# A helical minibinder on a bacterial tetratricopeptide repeat protein

The binder covered a surface of neighboring helices and their connecting loops on a bacterial tetratricopeptide repeat protein, where charged and polar side chains lay among small nonpolar patches. It met this surface mainly with two helices of its 69-residue chain. All structures and outcomes here were computed, and experiments might show different effects on binding.

Target sequence: MTTFETLAERYERGVTFFEARDYITAAELLGTVSAEEPGNLAVRMLLARAYYHSAQLGRAEQELRKAVEQDPSDAYAHLLLGRTLQRQSRHGEGQGHLRLAAALSGEAAYAAFAP

Starting binder, the first working design: SDEDILTEEQIEAFYDLIDAAEDLVDARPWVVENTGDEELAEALERGISRLEKVIFSLNQYVREHRPPQ

Structure prediction before any mutation:
Amino acid sequence: MTTFETLAERYERGVTFFEARDYITAAELLGTVSAEEPGNLAVRMLLARAYYHSAQLGRAEQELRKAVEQDPSDAYAHLLLGRTLQRQSRHGEGQGHLRLAAALSGEAAYAAFAP
Amino acid sequence: SDEDILTEEQIEAFYDLIDAAEDLVDARPWVVENTGDEELAEALERGISRLEKVIFSLNQYVREHRPPQ
């Protein structure tokens, strides 16, 4: 029996907690995975979602800004960053990202969240 | 079990409350920008800002008190 956990196993535990709606534990696990694989956008986006749903908005924003730096054309990253900024009352900056998300996805529904 | 451990029914009630709070905070830009009364908008903004803290606190509370299984 080994007590070591592989990075893949830790990621899977993070996903399990996320699906159970334990967003705080999910973020703790996924944060360590993202630190060891900083270029893994899928992990970063799940981490950001965990922060978002647990109202850790400053931390969500930090991860989402890193995500859009890694892939500036990721419509979902811009969508979630825009929503995160609006939940922080940064409506103008949030609207900019929401409009960019709509343009990148081609979906008018994303633009509907921007007045 | 411990009297501090939430029942499944209590957990569902807390998540219903969290969901309701999340709906309001997600609607913040529409609620605030579509009122024509600045005093009402400021009161709504204060209430929604307090809901953000409540969402975190409730998530933490459920995490700490759900059954260990």
């Amino acid at each position: 029996m080994t007590t070591f956990e592989t990075l893949a196993e830790r990621y899977e535990r993070g996903v399990t907690f996320f699906e159970a709606r334990d967003y705080i534990t999910a973020a703790e696990l996924l944060g360590t995975v993202s630190a060891e694989e900083p270029g893994n956008l899928a992990v970063r986006m799940l981490l950001a979602r965990a922060y978002y749903h647990s109202a850790q908005l400053g931390r969500a924003e930090q991860e989402l800004r890193k995500a859009v730096e890694q892939d500036p054309s990721d419509a979902y990253a811009h969508l979630l960053l825009g929503r995160t900024l609006q939940r922080q009352s940064r409506h103008g900056e949030g609207q900019g990202h929401l409009r960019l998300a709509a343009a990148l996805s081609g979906e008018a529904a994303y633009a509907a969240f921007a007045p | 079990s411990d009297e501090d451990i939430l029942t499944e029914e209590q957990i569902e009630a807390f998540y219903d409350l969290i969901d309701a709070a999340e709906d309001l905070v997600d609607a913040r830009p529409w609620v605030v920008e579509n009122t024509g009364d600045e005093e009402l908008a400021e009161a709504l903004e204060r209430g929604i800002s307090r809901l953000e803290k409540v969402i975190f606190s409730l998530n933490q509370y459920v995490r700490e008190h759900r059954p260990p299984q």

## 1. Glu33 to Thr

Mutating Glu33 to Thr in the binder's first helix left the ranking about level. Glutamate had only grazed the target's His91 and Pro115, and threonine made no lasting contact, so there was probably little to lose. Glu33 stayed.

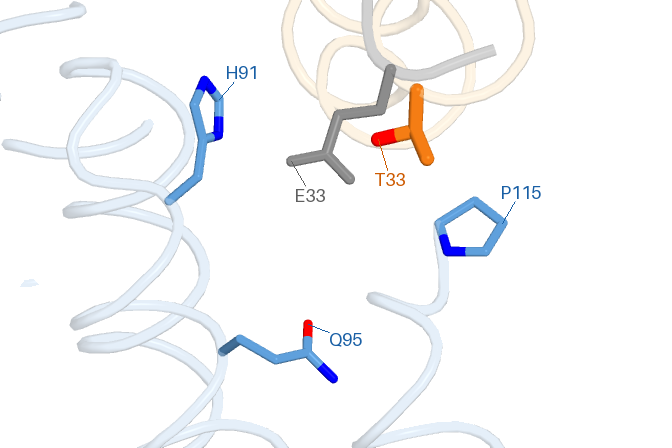
Glu33 to Thr, with the old side chain in gray, the new one in orange, and target His91, Gln95 and Pro115 in blue. Dashes in these pictures mark polar contacts in a single prediction; the description keeps to bonds found in a majority of the models.

## 2. Val25 to Leu, Asp26 to Glu, Glu52 to Arg and Ile55 to Lys

Together, Val25 to Leu, Asp26 to Glu, Glu52 to Arg and Ile55 to Lys gave a far poorer predicted binder, which could not be placed reliably. Val25 had touched target Arg87, Asp26 had bonded to target Tyr52 and Arg83, Glu52 had formed a salt bridge with Arg87, and Ile55 had rested on target Ala55. Adding positive charge near Arg87 may have caused repulsion, but no single mutation could be blamed. None was kept.

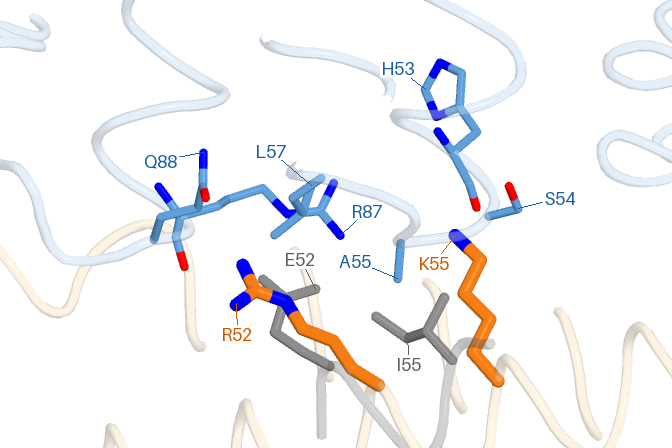
Ile55 to Lys and Glu52 to Arg, overlaid on the earlier pose, with target His53, Ser54, Ala55, Leu57, Arg87 and Gln88.

## 3. Tyr15 to Phe

Tyr15 to Phe, in the first helix, was predicted to stabilize the complex. Removing the hydroxyl ended a hydrogen bond to the backbone of target Arg21, but the ring still lay against that residue, suggesting that the ring mattered more. Elsewhere, binder Glu33 gained a hydrogen bond to target Gln95. Phe15 entered the working design.

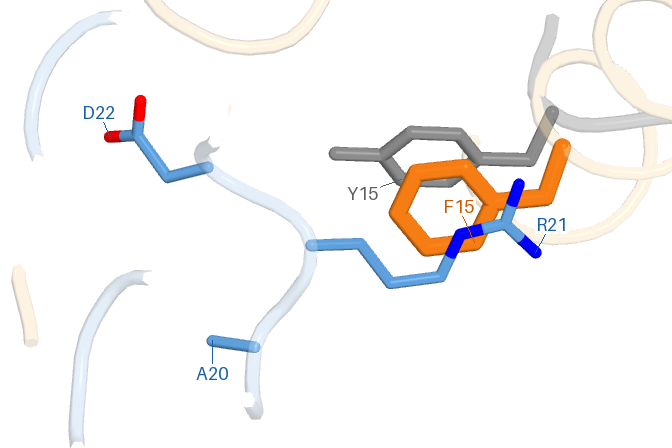
Tyr15 to Phe beside target Ala20, Arg21 and Asp22.

## 4. Glu45 to Lys

With Glu45 to Lys in the second helix, predicted binding was essentially unchanged. A hydrogen bond to target Ser89 dwindled to a glancing contact, and binder Glu33 lost its bond to target Gln95. A new salt bridge from binder Glu22 to target Arg87 may have compensated. The working design kept Glu45.

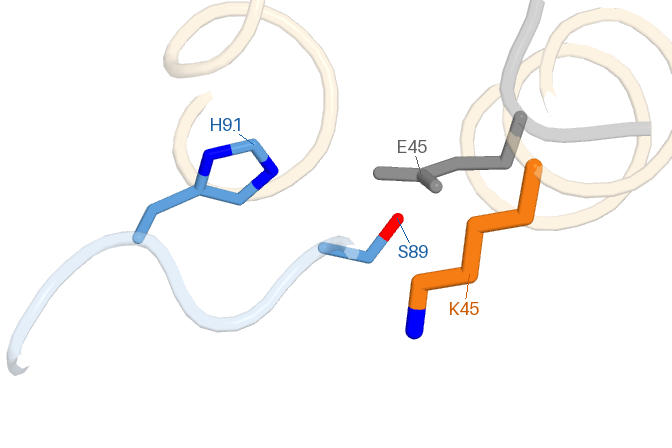
Glu45 to Lys near target Ser89 and His91.

## 5. Pro29 to Ile

The design carrying Pro29 to Ile ranked alongside the working design. Proline, in the first helix, had touched target Gln86, whereas isoleucine met target Leu98 as the binder shifted. Binder Phe15 moved from target Arg21 to Ile24 and Ser54, and binder Asp26 lost its hydrogen bond to target Tyr52. Gains and losses apparently balanced, and Pro29 remained.

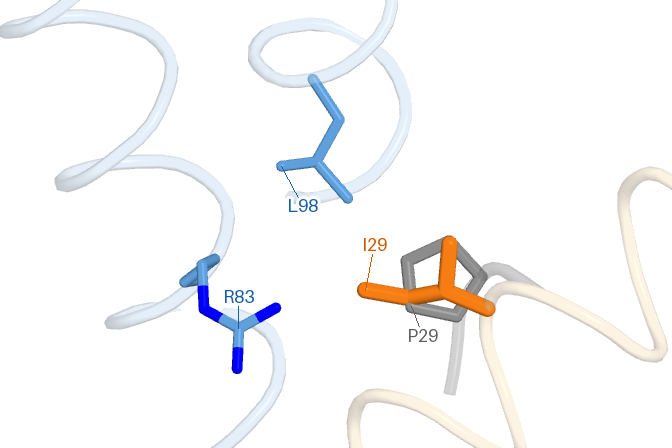
Pro29 to Ile, with the old binder overlaid on the new pose, near target Arg83 and Leu98.

## 6. Val25 to Ile

Val25 to Ile produced a better predicted binder. Both side chains reached from the first helix to target Arg87, and isoleucine's extra carbon plausibly covered more of the arginine's hydrocarbon stem. The gain came although binder Glu33 lost its hydrogen bond to target Gln95. Ile25 was carried forward with Phe15.

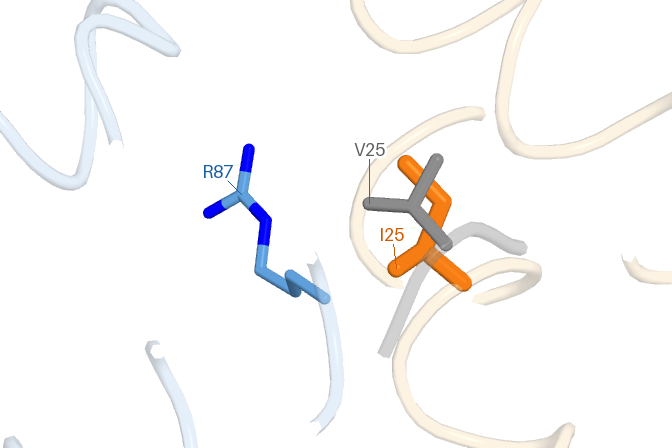
Val25 to Ile beside target Arg87.

## 7. Pro29 to Ile

Repeated in the presence of Ile25, Pro29 to Ile ranked far lower and was discarded. Proline had rested against target Gln86, but the mutant yielded no trustworthy arrangement. Binder positions 25 and 29 lay about a helical turn apart, so the two isoleucines may have competed for room in this background, though no contacts confirmed it.

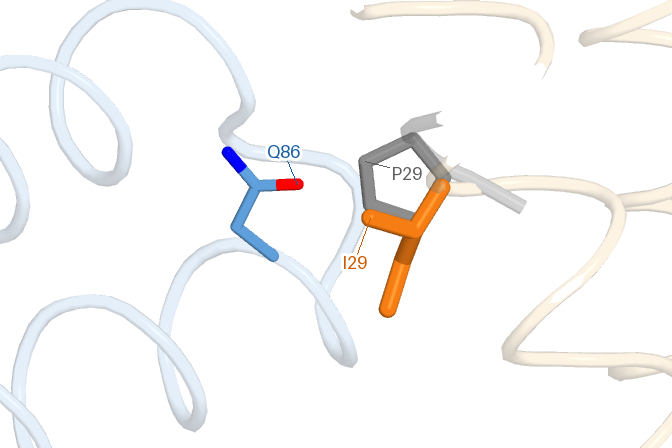
Pro29 to Ile, overlaid on the earlier pose, beside target Gln86.

## 8. Glu22 to Ser, Arg28 to Met, Glu52 to Arg and Arg63 to Lys

The combination of Glu22 to Ser, Arg28 to Met, Glu52 to Arg and Arg63 to Lys was predicted to destabilize the complex severely, leaving its geometry uncertain. Glu22, Arg28 and Glu52 had made polar contacts with target His53, His91 and Arg87, respectively. Arg63 had formed salt bridges with target Asp22 and Glu28 and a hydrogen bond with Thr25, a network that lysine might struggle to reproduce. Arginine at 52 was again a suspect, but was never tested alone. The set was rejected.

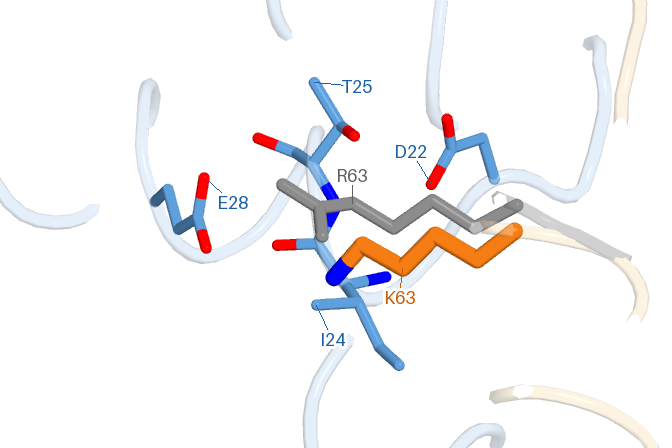
Arg63 to Lys, overlaid on the earlier pose, with target Asp22, Ile24, Thr25 and Glu28.

## 9. Asp19 to Leu

Asp19 to Leu made a much poorer predicted binder. The first-helix aspartate had formed a salt bridge with target Arg21, while leucine found no consistent partner. Binder Glu12 paired with Arg21 instead, but binder Phe56 and Arg63 lost contact with target Ile24 and Asp22, respectively. The original charge pair may therefore have helped seat both helices. Asp19 was retained.

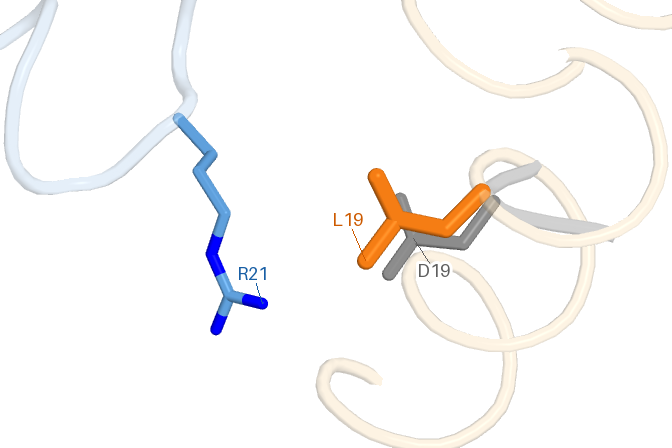
Asp19 to Leu near target Arg21.

## 10. Glu45 to Pro

Changing Glu45 to Pro lowered the ranking. In the working design, glutamate lay against target Ser89 and His91 and hydrogen-bonded to them, whereas proline merely brushed Ser89. Since lysine had been tolerated here, proline's tendency to distort a helix may have mattered as well as the lost bonds. The mutation was dropped.

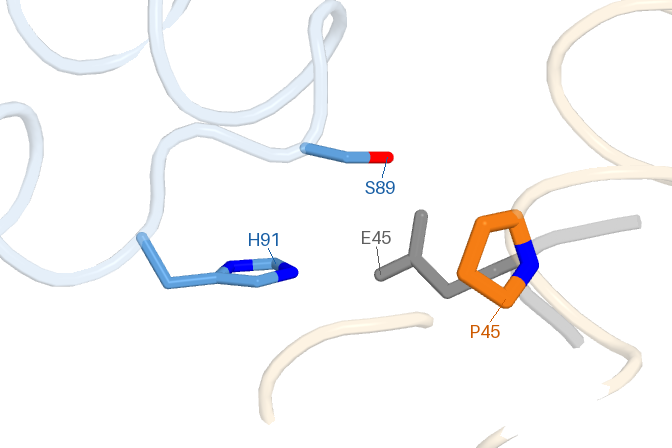
Glu45 to Pro near target Ser89 and His91.

## 11. Glu52 to Asn and Asn59 to His

Glu52 to Asn and Asn59 to His, both in the second helix, were together predicted to stabilize the complex. Asn52 stayed against target Leu57 and replaced the salt bridge to Arg87 with hydrogen bonds to that residue's side chain and backbone. His59 preserved a hydrogen bond to the backbone of target His53 and contact with Ser54, while exchanging target Ile24 for Tyr23, a plausible partner for its ring. Their contributions were not separated, and both joined the working design.

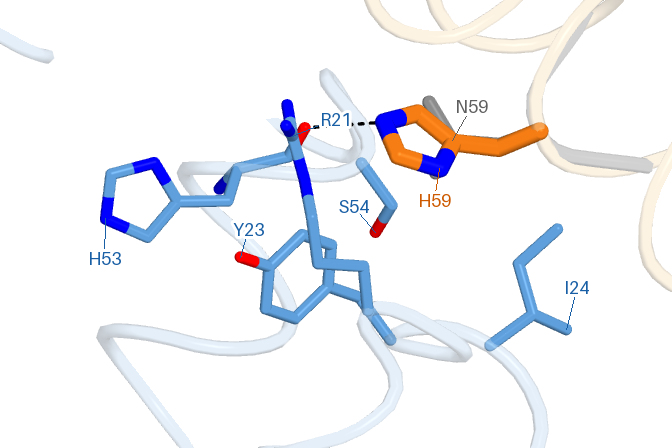
Asn59 to His among target Arg21, Tyr23, Ile24, His53 and Ser54.

## 12. Asp19 to Asn, Phe56 to Ile, His59 to Tyr and Arg63 to Thr

A design with Asp19 to Asn, Phe56 to Ile, His59 to Tyr and Arg63 to Thr ranked far lower and had no dependable placement. It lacked the charges that had paired with target Arg21, Asp22 and Glu28, along with the ring that had covered target Ile24 and Gln56. It also put a larger ring where histidine had bonded to target His53. Any of these changes could have contributed, and none was adopted.

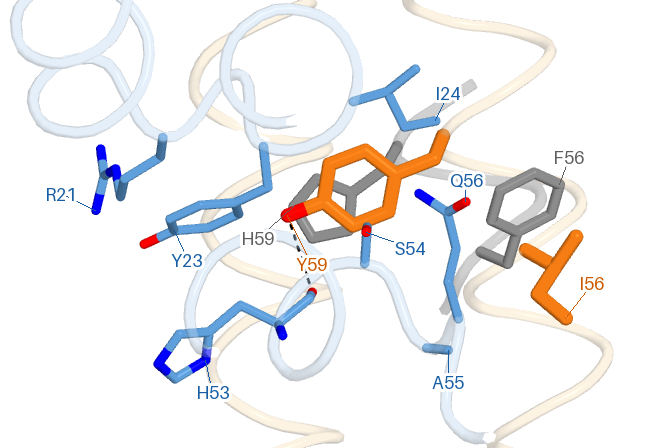
His59 to Tyr and Phe56 to Ile with target Arg21, Tyr23, Ile24 and His53 through Gln56.

## 13. Pro29 to Ile

Introduced alongside Asn52 and His59, Pro29 to Ile was predicted to destabilize the complex greatly. Proline had no persistent target contact at this stage. Isoleucine reached target Leu98, and binder Glu22 engaged target Tyr52 and Arg83, but binder His59 and Arg63 lost their respective bonds to target His53 and Asp22. The first helix seemed to gain at the second's expense. The working design stood.

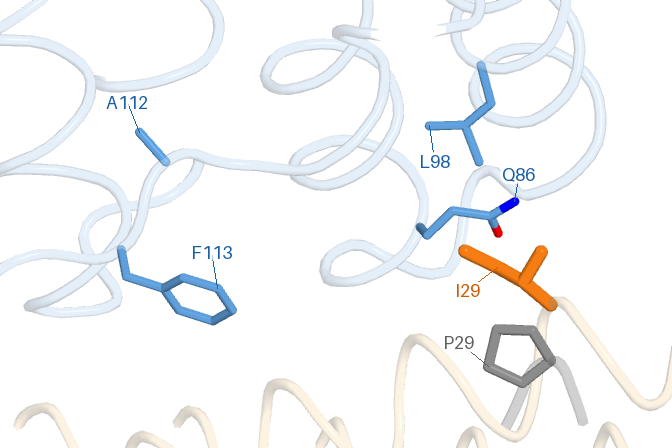
Pro29 to Ile with target Gln86, Leu98, Ala112 and Phe113.

## 14. Pro29 to Ile, Glu45 to Lys, Phe56 to Tyr and Gln69 to Leu

Combining Pro29 to Ile, Glu45 to Lys, Phe56 to Tyr and Gln69 to Leu gave a better predicted binder. This time Ile29 nestled against target Gln86, Arg87 and His91, while binder Val32 gained contact with His91 and binder Glu33 hydrogen-bonded to Gln86 and His91. Lys45 touched target Ser89 without glutamate's hydrogen bonds, and Tyr56 kept the ring contacts with target Ile24 and Gln56. At the binder's tail, Leu69 covered target Phe17 and Ala20, where glutamine had met only Phe17.

All four were carried forward, with credit belonging to the set. Ile29 had been neutral or very damaging alone, so its effect appeared to depend on the surrounding sequence.

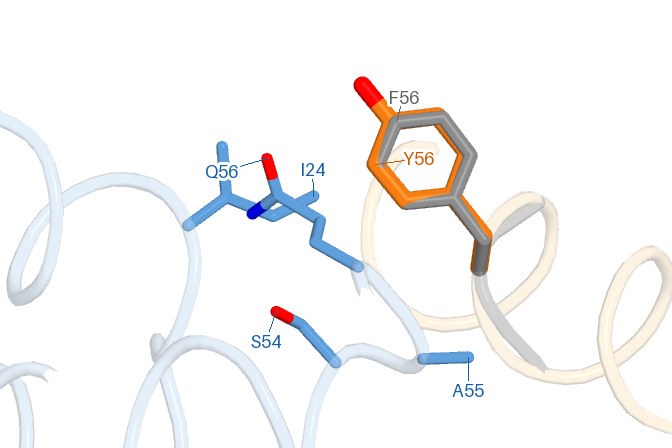
Phe56 to Tyr beside target Ile24, Ser54, Ala55 and Gln56.

## 15. Leu69 to Thr

Leu69 to Thr sent the design far down the ranking. The shorter, more polar threonine did not maintain leucine's contacts with target Phe17 and Ala20. This suggested that the tail needed enough reach and nonpolar surface to cover that patch, although it did not show how much leucine had gained over glutamine. Leu69 stayed.

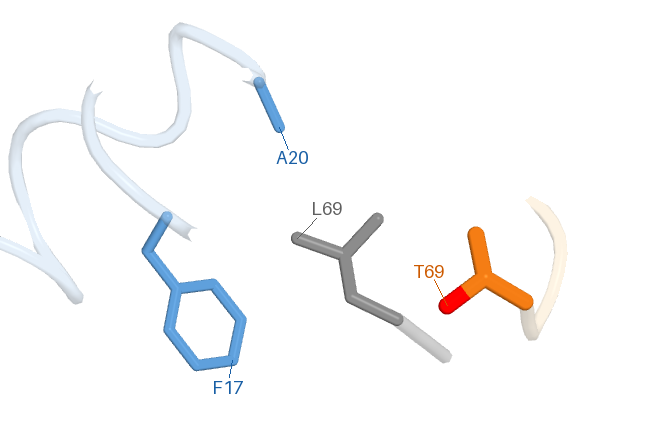
Leu69 to Thr near target Phe17 and Ala20.

## 16. Asn52 to Glu

Reverting Asn52 to Glu made little difference to predicted stability. Glutamate kept the contact with target Leu57 and restored the salt bridge to Arg87 in place of asparagine's hydrogen bonds, while binder Ile25 and Ile48 lost touch with that arginine. The tie hinted that His59 had supplied the gain in design 11, though the background had since changed. Asn52 was kept.

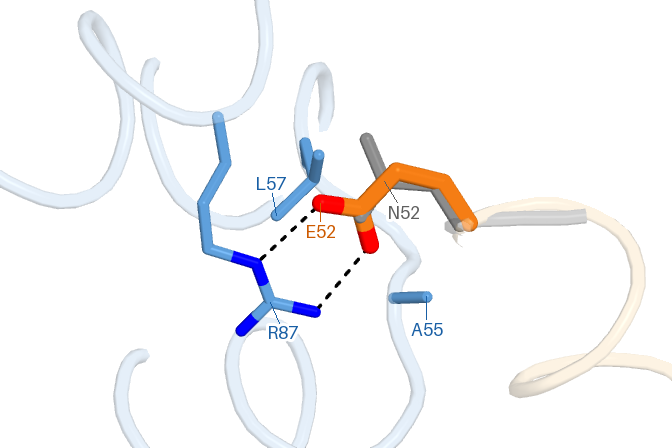
Asn52 to Glu with target Ala55, Leu57 and Arg87.

## What the target favored

Design 14 was the best overall, ranking far higher than the start, with a confidently predicted interface. It carried Phe15, Ile25, Ile29, Lys45, Asn52, Tyr56, His59 and Leu69.

Final binder: SDEDILTEEQIEAFFDLIDAAEDLIDARIWVVENTGDEELAEALKRGISRLNKVIYSLHQYVREHRPPL

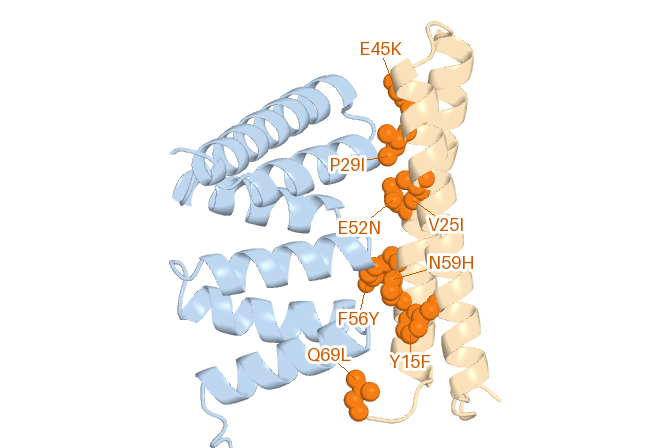
The whole final complex, with the target in pale blue, the binder in pale orange, and side chains that differ from the start as orange spheres.

The predictions favored treating the target's arginines as both polar partners and packing surfaces. Target Arg21 was best served by phenylalanine at binder position 15 and aspartate at 19. Target Arg87 suited isoleucine at 25 and either asparagine or glutamate at 52.

Farther along the binder, the favored design placed an aromatic ring at 56 against target Ile24 and Gln56, histidine at 59 beside target Tyr23 and His53, and arginine at 63 near target Asp22 and Glu28, although none of these positions was varied alone. Leucine at 69 covered the target's nonpolar Phe17 and Ala20, while binder position 45 accepted either charge.

The predictions argued against leucine at 19, proline at 45 and threonine at 69, and against combinations that put arginine at 52 or removed it from 63. Isoleucine at 29 was favored only in company with other mutations, when it lay against target Gln86, Arg87 and His91 and the second helix kept its hold.